# Designing a minibinder against FliT

The target was the flagellar protein FliT from an unclassified Halomonas.

Target sequence: MTPVENVVAAYEKLLAHSTSRLALAREGHWAQLAQQEADYLAEVESLKTLEARYQRAIEGNTAGVRRKAALIERILKQDRQIQQLAASHRDELRDLMDDSRHRRDLSKLYSAGAGIPSDNQGLR

Starting binder sequence: MSDLSLEEQIEVLDRIIAAYPFAEQSDEAITLAAFGLPKGEIRAGLRSGKSLAEAVEESDRRRRQ

Computed backbone of the complex, before any changes:
């Protein structure tokens, strides 16, 4: 493979990994996603080494520069989506913990029975 | 997921968030996209609403002229 082909292929591989990671995040498979962290980061470091090695070949290839930028943009967009999903789920879990404590406090205040009432008669 | 406490799940999610090398505006993502180009131009383009590909292409074109 030529140097430019090697660099583009490495970015295409990273995009495929990012796509698989996004699918895991959408399905809620966070432990599996976390198990991939070291491998994904190692691929990023390998890309940085590859870029440094072939920088002259890439700089002289306008099509290669365009393709690389497009691949990176797609990876960034997907990784941002993964981060947003992770942060949203983390916040939901924190809210559940807070809601358990809040429900206990409200139960004491209103002497409400078990369960969350669908009709709130006490606070109209 | 059923084996983890809520605190353990939060720790897993915090680790995932912290591990991201391609967070938007990260120096690592811009370095990879803009190798050999001025990072300041790329970052300014992103802040003005250009895509990463647009910012890189504009900077590359300017350097060739």

All structures here, and all gains, losses and ties, were computed rather than measured.

## Around binder helices 2 and 4

The first mutant, F35G/D60Q, was predicted to bind much more tightly than the starting design and became the incumbent. Binder loop residue F35 had rested against target E51, A52 and Q55, whereas glycine only skimmed that surface. In helix 4, glutamine settled against target T62 and V65, where aspartate had hardly reached. Shedding a ring from a polar patch or extending helix 4's reach could each have helped.

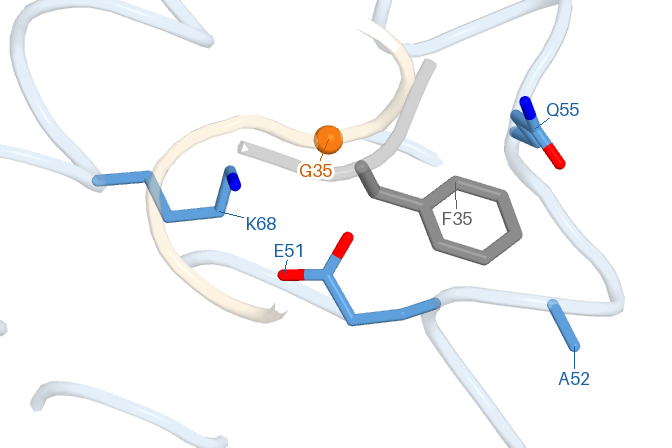
F35G beside target E51, A52, Q55 and K68, with the old side chain gray, the new one orange and target residues blue. The close-ups each come from a single predicted structure, whose polar contacts are dashed; the text goes by what most predictions agree on, which may be fewer bonds.

L32A/G35R was computed to be unfavorable and was dropped. Alanine kept the backbone hydrogen bond to target K68 but lost leucine's contact with target K48. Arginine formed a salt bridge with target E51, yet also approached the positive K68. Lost packing or repulsion may have outweighed the new bridge.

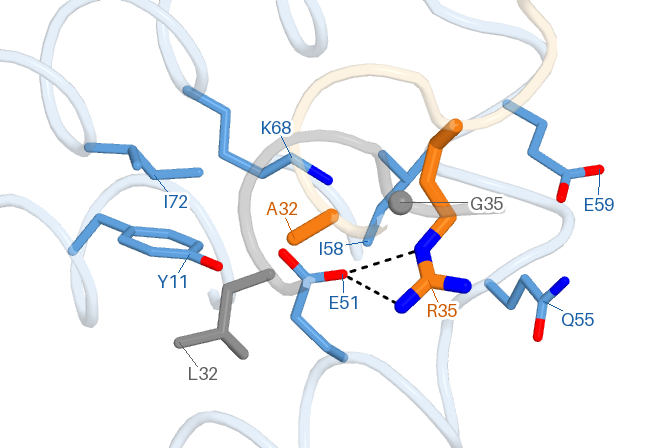
L32A/G35R near target E51, Q55, I58, E59 and K68.

For A53V, the predicted effect was positive, making it the new incumbent. Alanine in helix 4 had touched target A70, and valine covered A69 as well. Small target side chains leave room for a neighbor, and valine probably filled that room better.

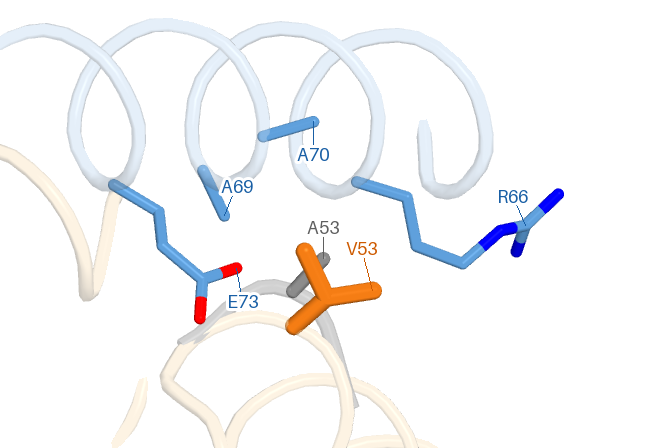
A53V facing target R66, A69, A70 and E73.

Q9E/Q60D was predicted to bind more weakly and was set aside. In helix 1, glutamate stayed against target L93 and added a hydrogen bond to H89. At binder position 60, however, the shorter aspartate lost glutamine's hydrogen bond to the target T62 backbone and most of its packing, a plausible source of the decline.

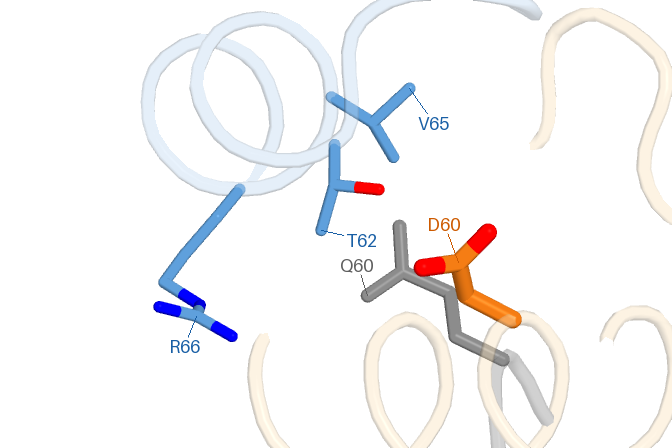
Q60D near target T62, V65 and R66.

## The central loop and the helices on either side

The predicted effect of F22H was negative, so phenylalanine stayed. This binder loop residue had nestled among target L14, V44, I75 and L76, while histidine held no lasting contact. A smaller, more polar ring was apparently a poor match for this hydrophobic pocket.

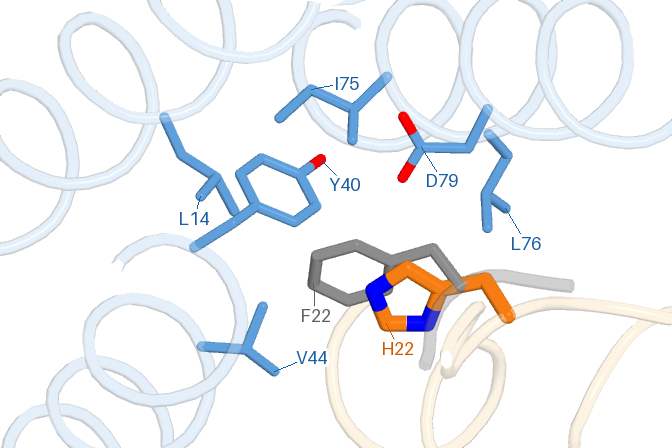
F22H among target L14, Y40, V44, I75, L76 and D79.

D14Y/V53R was computed to be strongly unfavorable and was discarded. Tyrosine in helix 1 gave up the salt bridge to target R90, though it hydrogen-bonded to R94. Arginine at binder position 53 lost valine's contact with target A69. A long, charged side chain may have fitted that alanine-lined patch badly, but the substitutions were not separated.

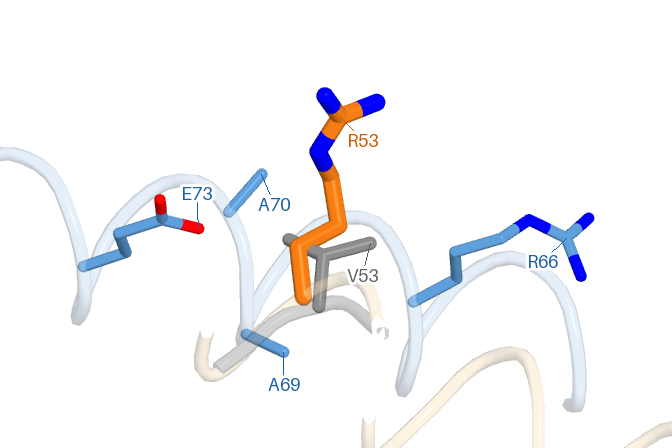
V53R opposite target R66, A69, A70 and E73.

I10V was computed to be neutral, and the incumbent stood. Valine in helix 1 still met target R90, L93 and R94 but no longer reached M97, suggesting that this outer contact was dispensable.

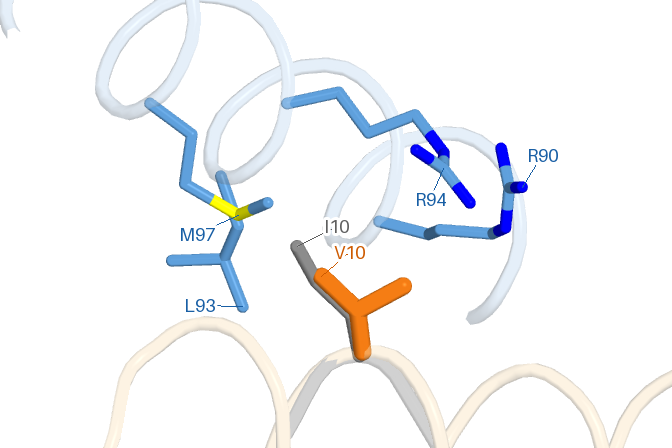
I10V beside target R90, L93, R94 and M97.

Q60E was predicted to weaken binding and was not kept. Glutamate remained against target T62 but lost the hydrogen bond to its backbone. Glutamine's amide can donate a hydrogen bond to a backbone carbonyl, which a carboxylate cannot. That would explain why both acidic residues appeared in weaker designs, whatever their length.

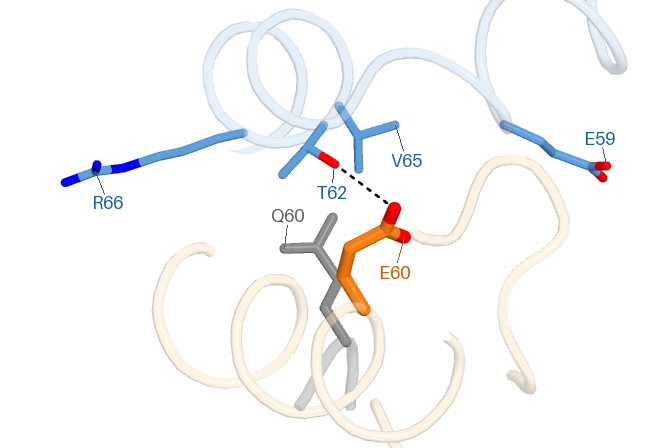
Q60E near target E59, T62, V65 and R66.

For L13N/A33D, the predicted effect was strongly negative, and neither substitution was retained. Binder L13 had filled the space between target W30, A86, H89 and R90; asparagine offered only a hydrogen bond to the A86 backbone. In helix 2, aspartate lost alanine's faint contacts with target V65 and I72. Both put polar groups near nonpolar surface, which was probably costly.

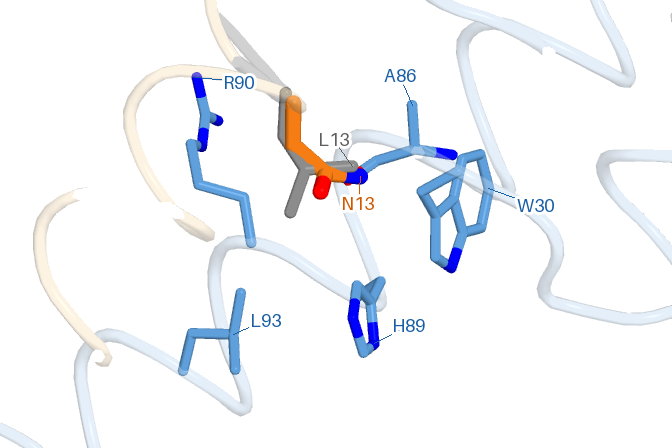
L13N among target W30, A86, H89, R90 and L93.

## The helical flanks

A29V/R64A was computed to be favorable and replaced the incumbent. In helix 2, valine touched target L76 as alanine had, perhaps burying more of it. Binder position 64 had no persistent target contact either way. Elsewhere, binder D14 gained a salt bridge to target R94 while binder E57 lost one to R66, so the contacts gave no clear explanation.

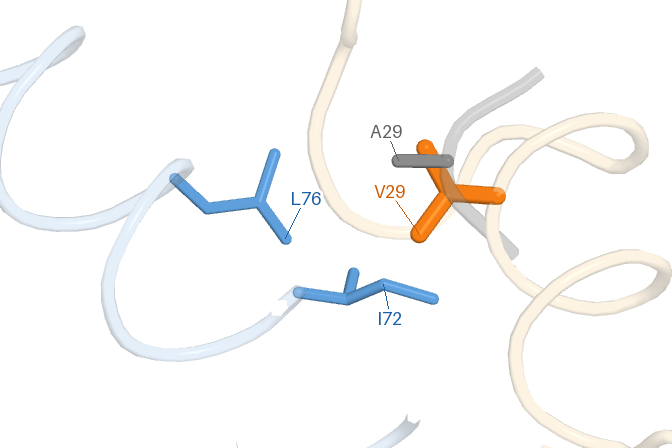
A29V next to target I72 and L76.

I10V/V56A was predicted to bind far more weakly and was rejected. Binder position 10 lost target R94 and M97, and alanine in helix 4 only grazed target A69, which V56 had pressed against. Because I10V alone had been neutral in the previous incumbent, V56A was the likelier cause, although the two may have compounded each other.

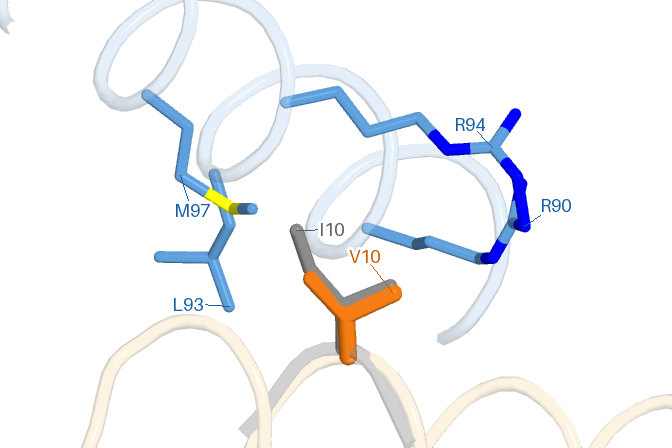
I10V opposite target R90, L93, R94 and M97.

The predicted effect of L13I/E28N was negative, leaving the incumbent in place. Isoleucine preserved leucine's target partners, whereas asparagine in helix 2 lost the salt bridge and close contact with target K48. The missing charge pair was the more visible cost, though isoleucine's different branching could also have mattered.

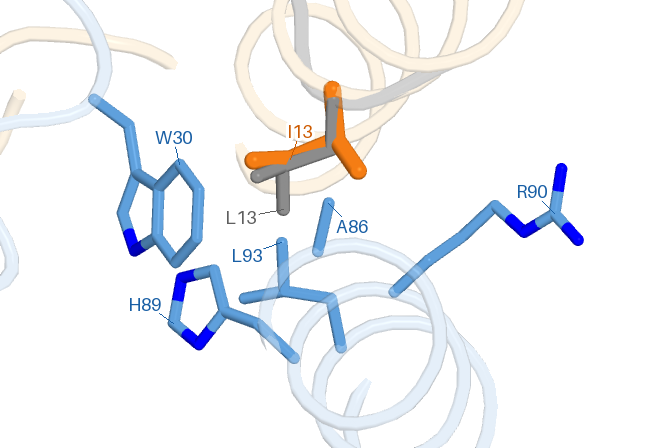
L13I surrounded by target W30, A86, H89, R90 and L93.

L32K/Q60Y was computed to be unfavorable and went no further. Lysine kept leucine's contacts and added a salt bridge to target E51. Tyrosine lay across target T62, V65 and R66 but lacked glutamine's hydrogen bonds to the T62 backbone and R66. Broader contact may not have repaid those bonds, consistent with the other substitutions at binder position 60.

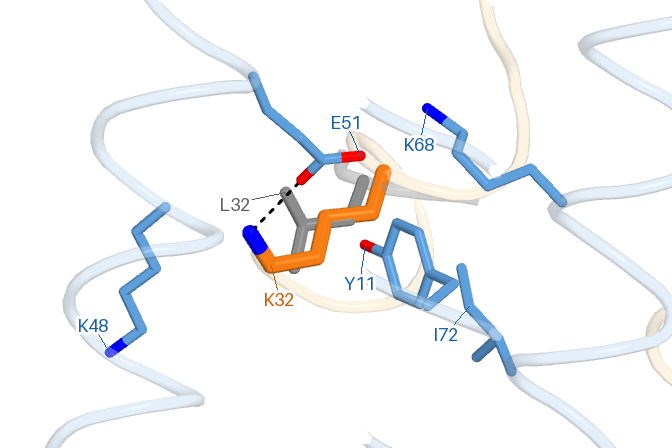
L32K near target K48, E51, K68 and I72.

## Helix 1 and the adjoining loop

Y20L was predicted to bind more tightly and became the incumbent. Leucine met the same target residues as tyrosine: D79, I82 and Q83. The visible gains were next door, where binder F22 added target I72 and D79, and binder A23 also reached D79. The smaller side chain may have let the loop sit closer.

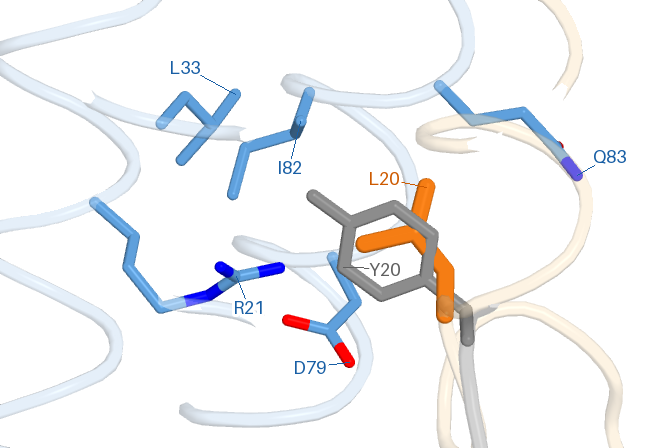
Y20L beside target R21, L33, D79, I82 and Q83.

I16V/L52I made no appreciable predicted difference and was not adopted. Valine in helix 1 still touched target W30, L33 and A34. In helix 4, isoleucine kept target E73 and exchanged I72 for A69. Both sites seemed to tolerate a similar aliphatic residue, unless opposing effects canceled.

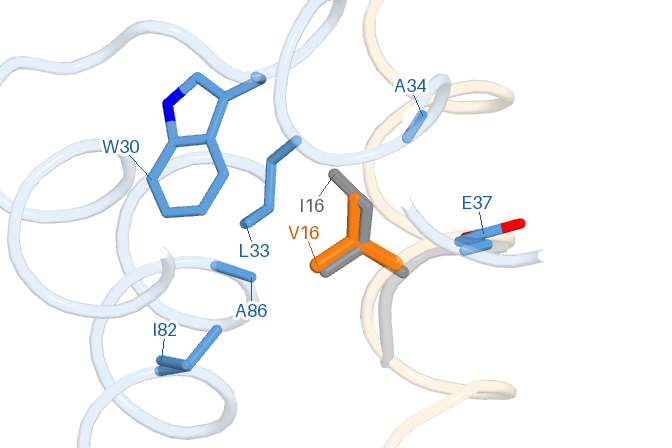
I16V near target W30, L33, A34 and E37.

The predicted effect of E7R was negligible, so glutamate remained. Arginine loosened this helix 1 position's contact with target M97. Tolerance of a charge reversal suggested a peripheral site.

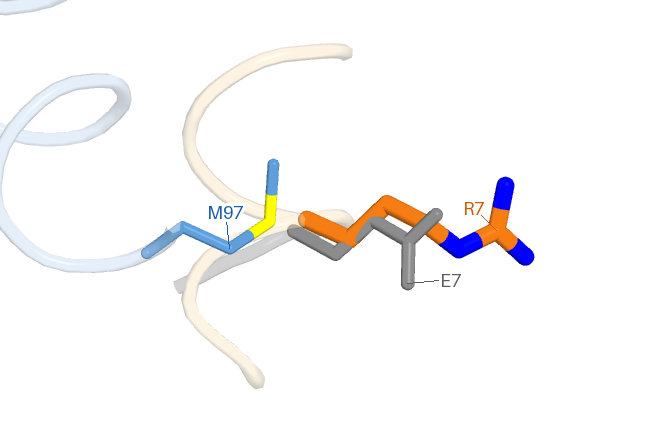
E7R beside target M97.

P21L was predicted to bind more weakly, and proline was retained. It had touched target Y40, L41 and V44, while leucine kept only V44. Binder F22 also lost target I72, and binder A23 lost D79. Proline restricts the backbone, so it probably helped position its loop neighbors too.

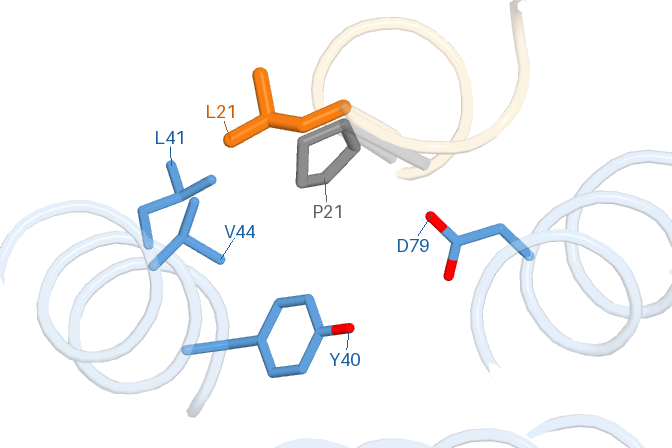
P21L facing target Y40, L41, V44 and D79.

D14W was computed to be neutral and was not carried forward. Aspartate's salt bridges to target R90 and R94 gave way to glancing contacts. Exposed salt bridges often contribute little because water competes for the charges. This tolerance also hinted that V53R had been the larger problem in D14Y/V53R.

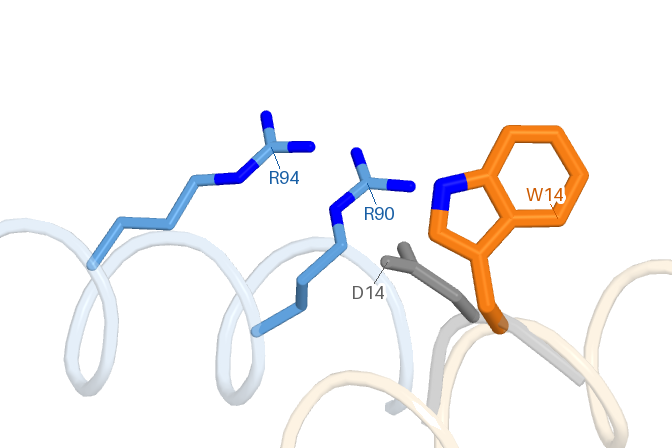
D14W near target R90 and R94.

## The interface as a whole

The best design carried Y20L/A29V/F35G/A53V/D60Q/R64A. It was predicted to bind much more tightly than the start, with a confidently modelled interface.

Final binder sequence: MSDLSLEEQIEVLDRIIAALPFAEQSDEVITLAAGGLPKGEIRAGLRSGKSLVEAVEESQRRRAQ

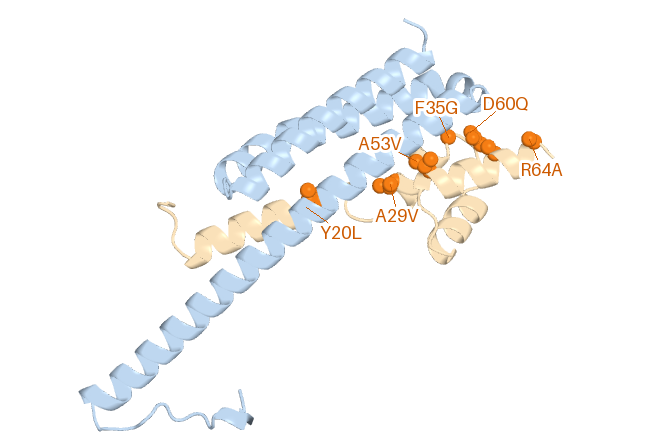
The final complex, with the target pale blue, the binder pale orange and side chains that differ from the start as orange spheres.

The predictions favored a snug, largely hydrophobic interface. In the binder loop, that meant phenylalanine at 22 for the target's L14, V44, I75 and L76 pocket, proline at 21, and leucine over tyrosine at 20. Helix 4 did best with valine at 53 and 56 against target A69 and A70, and with glutamine at 60 to hydrogen-bond to the T62 backbone.

Evidence from paired substitutions was less direct, but supported binder L13 beside target W30, binder E28 opposite target K48, and leucine at 32, valine at 29 and glycine at 35. Binder positions 7 and 14 tolerated large changes, and 10 accepted valine on its own.

The predictions argued against polar residues in the hydrophobic sites, acids at binder position 60, arginine at 53 and alanine at 56. They also gave little reason to chase salt bridges to target E51, since both mutants that introduced one were predicted to bind more weakly.